The target is a (4Fe-4S)-binding protein from a Flavobacteriales bacterium.

Target sequence: MSDQQHRDYSNDAITVHWHPEKCIHSGNCVRGLPGVFDTKRRPWIDVNGANADRVQAQVERCPSGALSATRKGAEIAQTAQGPEVEVSANGPLLLKGTCLVKHADGRTETREKVTAFCRCGSSSNKPYCDGTHRKVDFSG

Starting minibinder: DFEEEFQELLKQYQRILRAMRKVLRSPASKKTKRFLIRLAKQFRIIAGKFMEFMEEAAEKEGDEMALIIMDNHKQSMRSILKDMRRLIAQQ

Predicted starting complex, target first:
Amino acid sequence: MSDQQHRDYSNDAITVHWHPEKCIHSGNCVRGLPGVFDTKRRPWIDVNGANADRVQAQVERCPSGALSATRKGAEIAQTAQGPEVEVSANGPLLLKGTCLVKHADGRTETREKVTAFCRCGSSSNKPYCDGTHRKVDFSG
Amino acid sequence: DFEEEFQELLKQYQRILRAMRKVLRSPASKKTKRFLIRLAKQFRIIAGKFMEFMEEAAEKEGDEMALIIMDNHKQSMRSILKDMRRLIAQQ
């Protein structure tokens, strides 16, 4: 237990755990993510050198298990970085989830569930879809 | 037919919205407030008919896109009624 000293390197999204006693010096991490892993730097691991998904993917390639990673609120931060917008074939933009719409006249409204925004330009309920894209055979 | 009635209801809806916006650019008065109240009553009637129409169409088609569009309209109607109440209170 006491001989298993390790070091943690973290930011708000991810913690990288390094176990020097397991390291076989493969060089995979330095070659794969030199912005994150740089043996000429102190500290040699900078978790801010790439996004958390890239850091985790590179750490998982470690053959000896000397590197591992634990995600912190990354799923929450990743979902909070921007809502999902699906572009429907020949139809509206679909924004999933709650959003605030600010209209050009300054009016605001909260939209919930799924919001369909007009892409065809012909909706009578702008900025929202009213199904007109089907009548005008919108292609997009 | 169904499509023609839907478009006519949409035209009435848009006409009421334009009238409301024009009145809001006018000076505040008791006459303006009474006109907004009448417009809000007309809008509730048209919105109610439109929502019944959309619900019936969405059930008949069973299409997920039709259901999303119908819910879009429901949320727009609620938002417009909320705005009308707010504007009437400000007059």

Every structure and binding outcome described here is a computational prediction rather than a measurement.

Would you expect Q14E and N72D to loosen the starting binder's hold on the target? Yes, the predicted hold loosens, and no reliable bound arrangement emerges. In the baseline, Q14 on the binder's first helix hydrogen-bonds to the backbone of target S124, while N72 on its third helix bonds to target R111 and the backbone of A116. Swapping an amide for a carboxylate removes a hydrogen-bond donor and adds a charge that is costly to bury, which may matter at either site. The starting design remains the baseline.

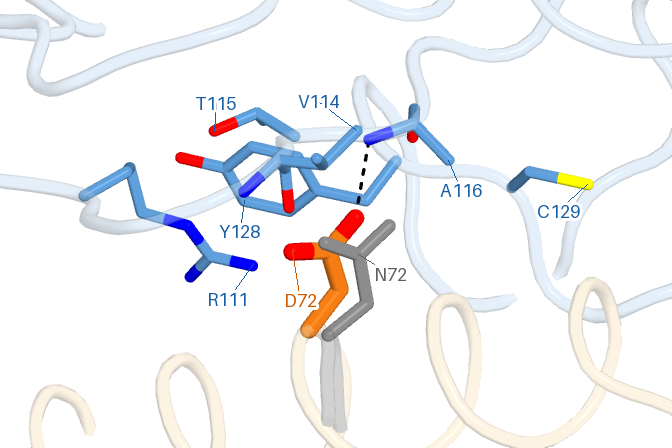
N72D beside target R111, V114 and A116, with the old side chain gray, the new one orange and target residues blue. Only one of the repeated predictions is pictured each time, with dashes for its possible hydrogen bonds; the text counts only contacts that most of the models share.

Would ordering Y13F with Q75E give you a better binder? No, the prediction is a worse one, whose placement on the target is uncertain. Binder Y13, on the first helix, only grazes target N125. Q75, on the third, rests against target R111 and E112 and hydrogen-bonds to the E112 backbone. A glutamate there would bring like charges together, a plausible reason to leave this candidate behind.

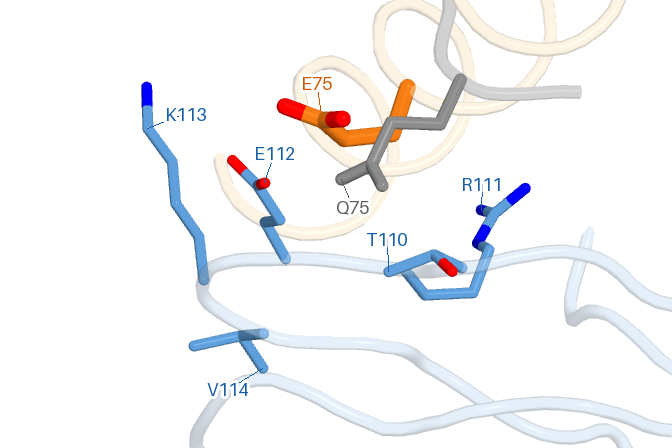
Q75E with target residues T110 through V114.

Is a candidate with G62D and D71E expected to keep, gain or lose binding? It is likely to gain a great deal, and it becomes the baseline. Binder position 62, in a loop, has no lasting target contact before or after. On the third helix, D71 only brushes target E112 and K113, whereas the longer E71 forms a salt bridge with K113. Binder F35 also settles against target D105 and R107, and L39 against R107, although Q14 loses its bond to S124. Glutamate's extra reach is an appealing explanation, but neither change is tested alone.

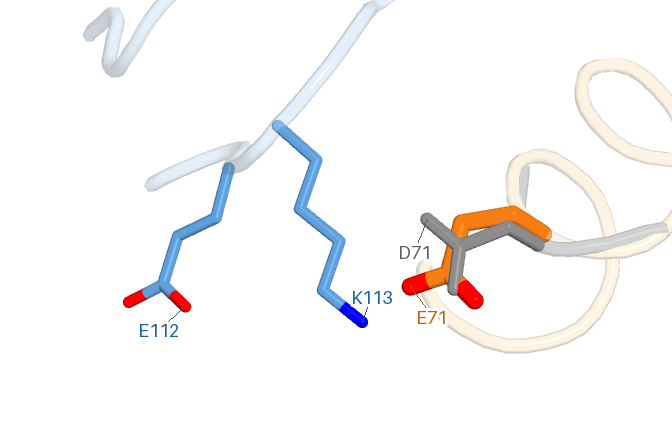
D71E near target E112 and K113.

In the model, do M65E and D83Q tighten or loosen the complex? They loosen it greatly and are discarded. On the binder's third helix, M65 lies against the nonpolar target residues P92 and L94. E65 instead bonds to target H133 and R134, and the binder shifts. Farther along, Q83 still touches target R107 but lacks the charge for D83's salt bridge, and binder F35 and L39 lose their contacts. The new polar bonds apparently cannot repay these losses.

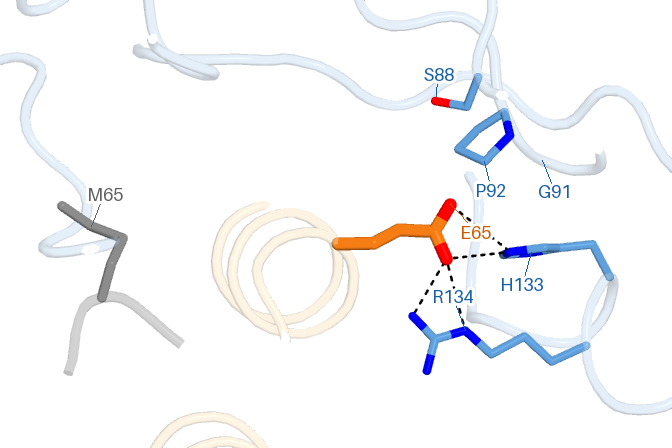
M65E near target P92, H133 and R134, with the old binder overlaid on the new pose.

Should A66E and N72I be expected to weaken the binder's grip? Yes, the computed grip weakens, so the baseline stands. Both sit on the third helix, where position 66 only skims target R134 as either residue. I72 keeps the backbone hydrogen bond to target R111 and leans on T115 and Y128, but its hydrocarbon side chain cannot reproduce asparagine's bond to the A116 backbone. The binder moves, suggesting that nonpolar contact is a poor substitute here.

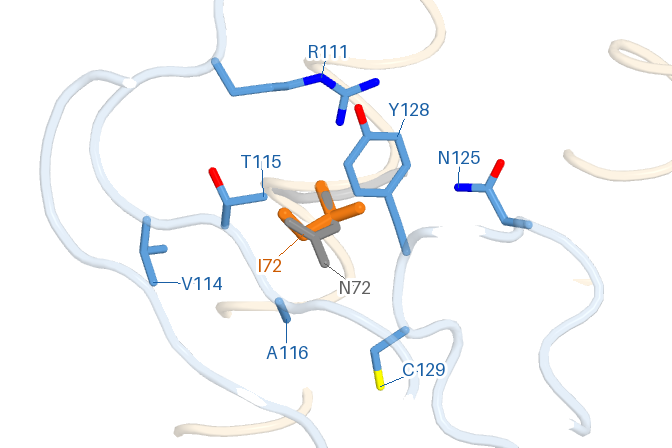
N72I among target R111, T115, A116 and Y128.

Would E52D with I68E be a better binder to order? No, it is predicted to be worse and is set aside. Binder E52, on the second helix, forms a salt bridge with target K135, which the shorter D52 does not maintain. On the third helix, I68 nestles against target L94 and V114, while E68 hardly meets them. A charged group is a poor match for that greasy surface, so either change could contribute.

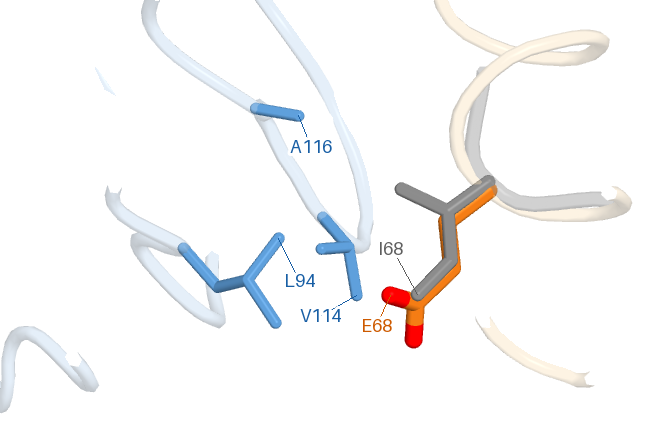
I68E facing target L94, V114 and A116.

Is the E56F and N72H candidate expected to keep, gain or lose binding? It is likely to lose heavily, with no dependable bound pose, and is dropped. Phenylalanine on the binder's second helix cannot replace the salt bridge from E56 to target K135. Histidine at 72 can hydrogen-bond, but its ring may fit badly where asparagine meets the backbone of target A116.

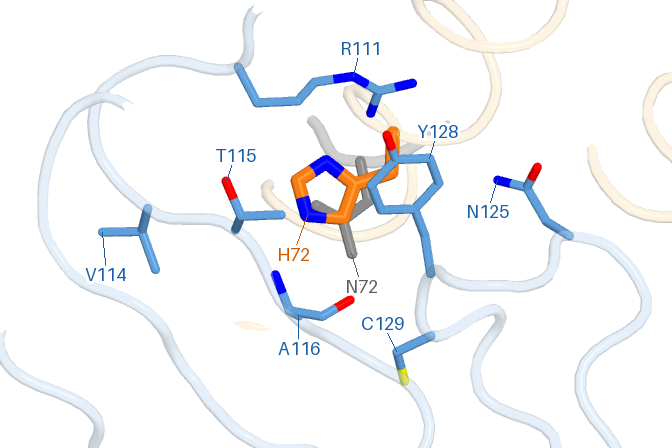
N72H amid target R111, V114, A116 and Y128.

Do N72V and S76D make the modelled complex tighter or looser? They make it looser, and the baseline stays. Like isoleucine, binder V72 touches target T115 and Y128 but gives up the bond to A116. One helical turn away, S76 hydrogen-bonds to target R111 and N125. D76 keeps the N125 bond and forms a salt bridge with R111, yet it also sits close to negatively charged target E109. Repulsion may offset the attraction at this mixed-charge site.

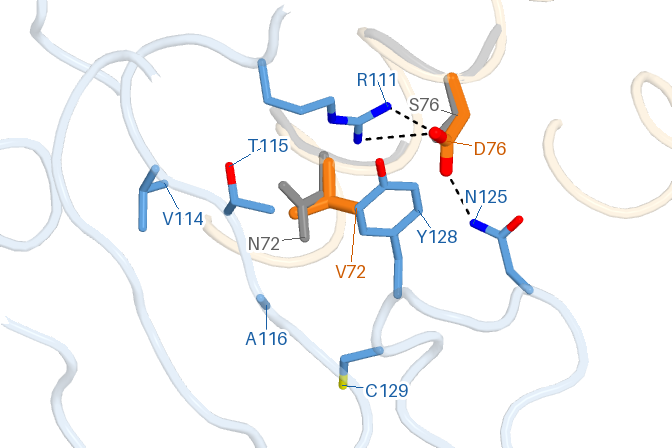
N72V and S76D near target R111, A116, N125 and Y128, with the old binder overlaid on the new pose.

Would you expect E56W and M65W to loosen the hold? Yes, the predicted hold is far looser, and the binder finds no convincing position. Tryptophan at binder position 56 removes the charge that pairs with target K135. At 65, a broad, rigid ring replaces the flexible methionine lying on target P92 and L94. Being hydrophobic may not be enough if the shape does not suit. Neither change is kept.

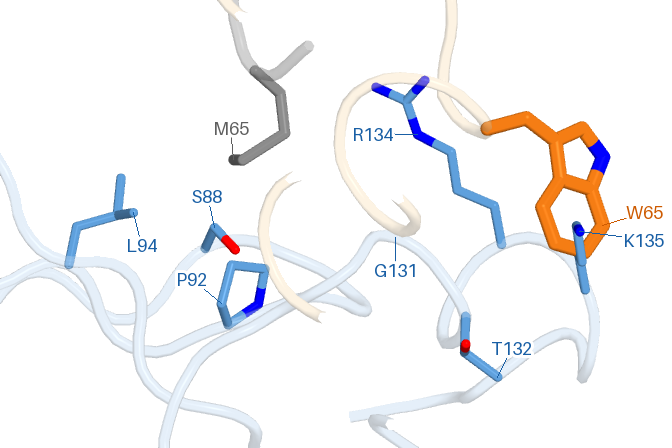
M65W near target P92, L94 and R134, with the candidate overlaid on the earlier design's pose.

Would ordering K49Q with I80P get you a better binder? No, the model favors the baseline. On the binder's second helix, K49 touches target S124 but lies near the like charge of K135. Q49 removes that repulsion and adds a hydrogen bond to the S124 backbone. Meanwhile, I80 only grazes target R107, and P80 has no lasting contact. Proline interrupts a helix's backbone hydrogen bonding, so disturbance of the third helix could outweigh any benefit at 49.

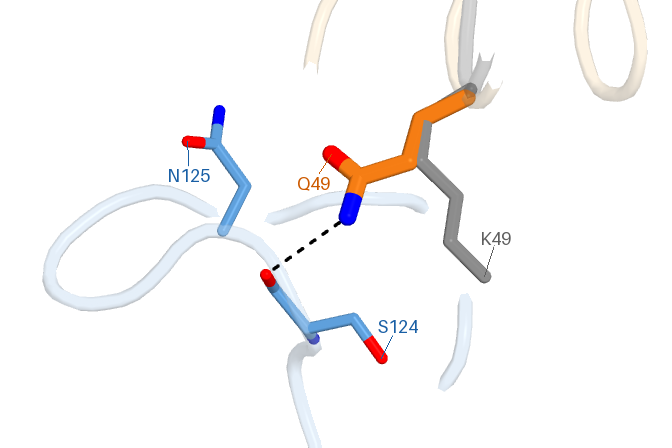
K49Q beside target S124 and N125, with the old binder overlaid on the new pose.

With S76W and D83M, is binding expected to hold, rise or fall? It is likely to fall sharply, so both are rejected. On the binder's third helix, W76 rests on target N125 but loses serine's hydrogen bonds to that residue and R111. M83 gives up aspartate's salt bridge and its contact with target R107. Binder K49 finds new polar partners, but hydrophobic replacements seem ill suited to this polar stretch.

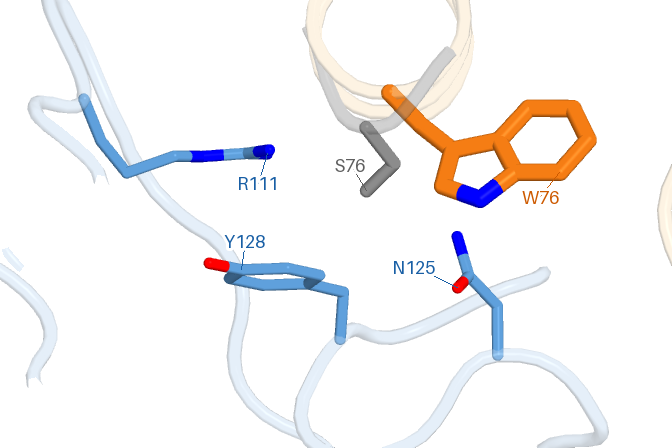
S76W next to target R111, N125 and Y128.

In the model, do I69T and D83E tighten or loosen the complex? They loosen it, leaving the baseline in place. Binder I69, on the third helix, covers target C129 and D130, while the smaller, more polar T69 touches only D130. E83 keeps its negative charge and still meets target R107, but the salt bridge disappears. Lengthening an aspartate coincided with a new bridge at 71 and a lost one here, suggesting that geometry matters alongside charge.

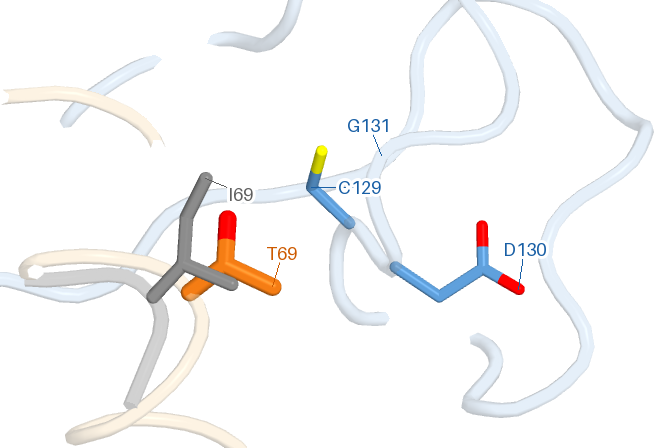
I69T beside target C129, D130 and G131, with the old binder overlaid on the new pose.

Would you expect M65H and H73K to slacken the binder's hold? Yes, the computed hold slackens greatly, and neither is carried forward. Both lie on the third helix. H65 abandons methionine's contacts with target P92 and L94 and merely brushes R134. K73 touches target D130 as histidine did, without gaining a salt bridge. The binder shifts, as it did with M65E, again pointing to the value of methionine's nonpolar fit.

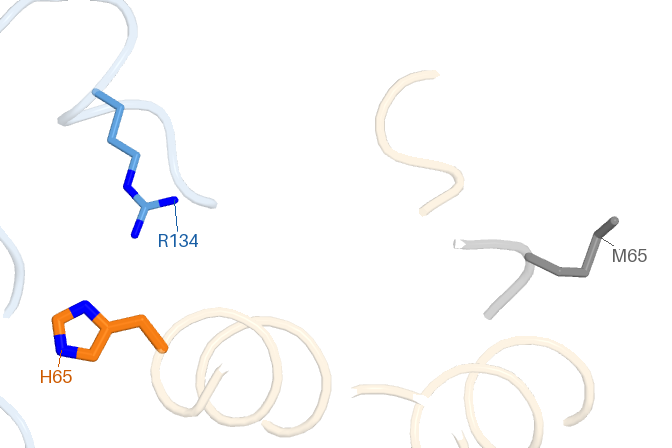
M65H near target R134, with the old binder overlaid on the new pose.

Would a binder with Q42E and S76R be a better one to order? No, it is predicted to be far worse, and the baseline stays. On the binder's second helix, E42 turns a glancing contact with target R107 into a salt bridge. R76 reaches target H103, E109 and Y128, but loses serine's bonds to R111 and N125 and approaches the positive R107. Binder S79 also loses its bond to E109, and E56 its bridge to K135. The long arginine may disrupt more than it adds.

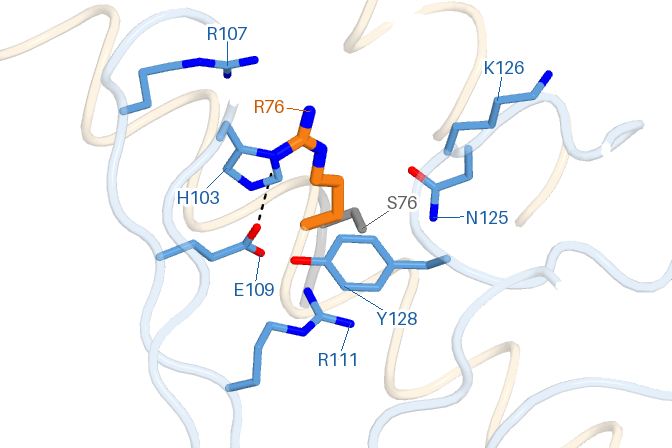
S76R among target H103, R107, E109, R111 and Y128.

Is the Q42Y and D63M candidate expected to keep, gain or lose binding? It is likely to keep about the same binding, which does not displace the baseline. Where binder Q42 skims target R107, Y42 hydrogen-bonds to N125. In the loop before the third helix, M63 forfeits aspartate's salt bridge with target R134, and binder F35 and L39 also lose their contacts. Gains may balance losses, or those contacts may be dispensable.

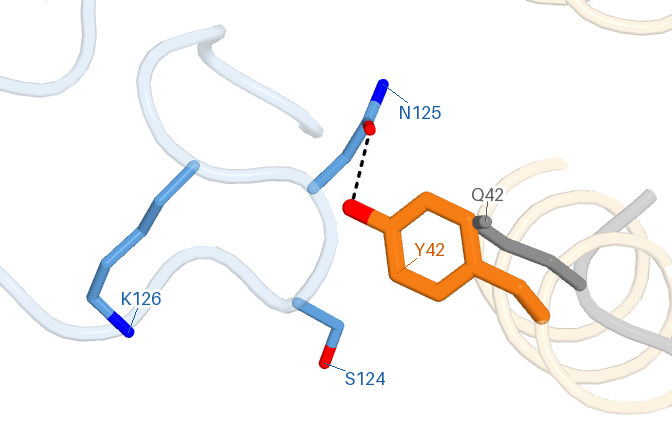
Q42Y near target S124, N125 and K126, with the old binder overlaid on the new pose.

Do I45K and F53L tighten or loosen the modelled complex? They tighten it, and this candidate becomes the baseline. Both sit on the binder's second helix. K45 rests against target S124, which isoleucine only grazed. F53 brushes target D130, G131 and R134, while L53 brushes only D130. Binder K49 moves from S124 to D130, and H73 regains contact with target N125. The smaller leucine may let its neighbors settle, though the pair leaves the credit uncertain.

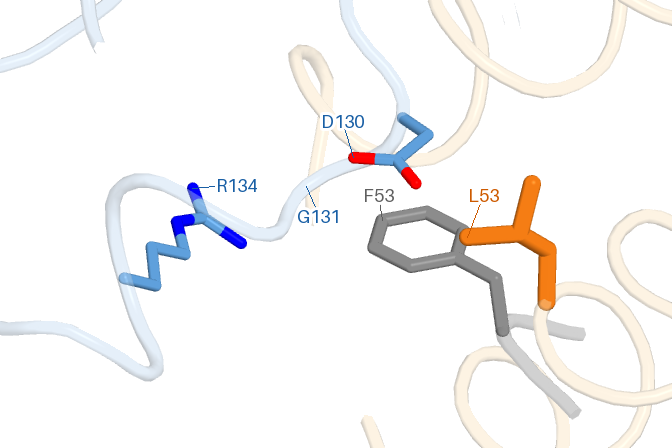
F53L near target D130, G131 and R134.

Would you expect F6H and K45I to loosen the hold? No, the predicted hold tightens, and both changes are kept. Binder position 6, on the first helix, has no lasting target contact as either residue. Restoring I45 reduces the contact with target S124 to a light touch, so the contacts do not explain the gain. Lysine at 45 is evidently not required for the improved prediction.

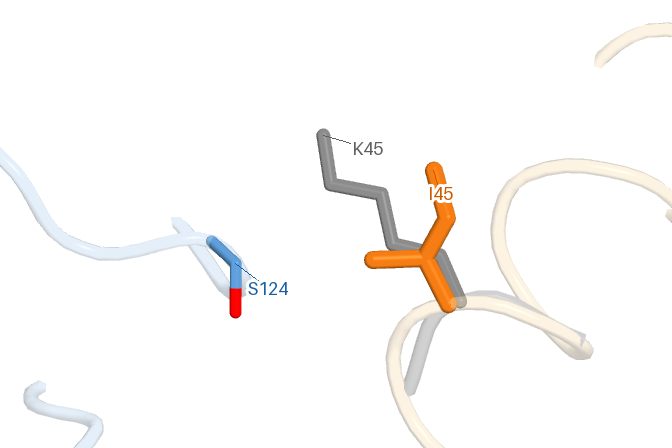
K45I beside target S124.

This is the best design overall. It differs from the start by F6H, F53L, G62D and D71E, and is predicted to bind far better, with a confidently modelled interface.

Final sequence: DFEEEHQELLKQYQRILRAMRKVLRSPASKKTKRFLIRLAKQFRIIAGKFMELMEEAAEKEDDEMALIIMENHKQSMRSILKDMRRLIAQQ

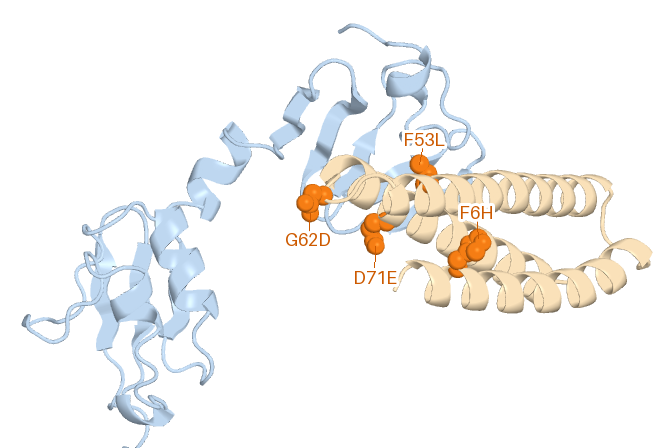
The whole final complex, with the target pale blue, the binder pale orange and side chains that differ from the start as orange spheres.

The predictions favor a binder whose third helix carries most of the interface, although paired changes make each position's preference an inference. One end needs well-fitting nonpolar side chains: M65 on target P92 and L94, I68 on V114, and I69 on C129 and D130. The middle needs polar ones: N72 bonding to the target backbone at V114 and A116, Q75 to the E112 backbone, and small serines at 76 and 79 meeting R111, N125 and E109.

Around these, the models favor acids of suitable length facing the target's positive residues, with E71 at K113, D83 at R107 and E56 at K135. Binder F35 and L39 add packing against R107, and leucine at 53 accompanies the best predictions. The changes to avoid are replacing N72 or M65, putting charged or bulky residues at 76, making the nonpolar contacts polar, trading the acids at 56 and 83 for hydrophobic groups, and placing proline in the third helix. A new salt bridge is no assurance of better predicted binding when it costs existing packing or hydrogen bonds.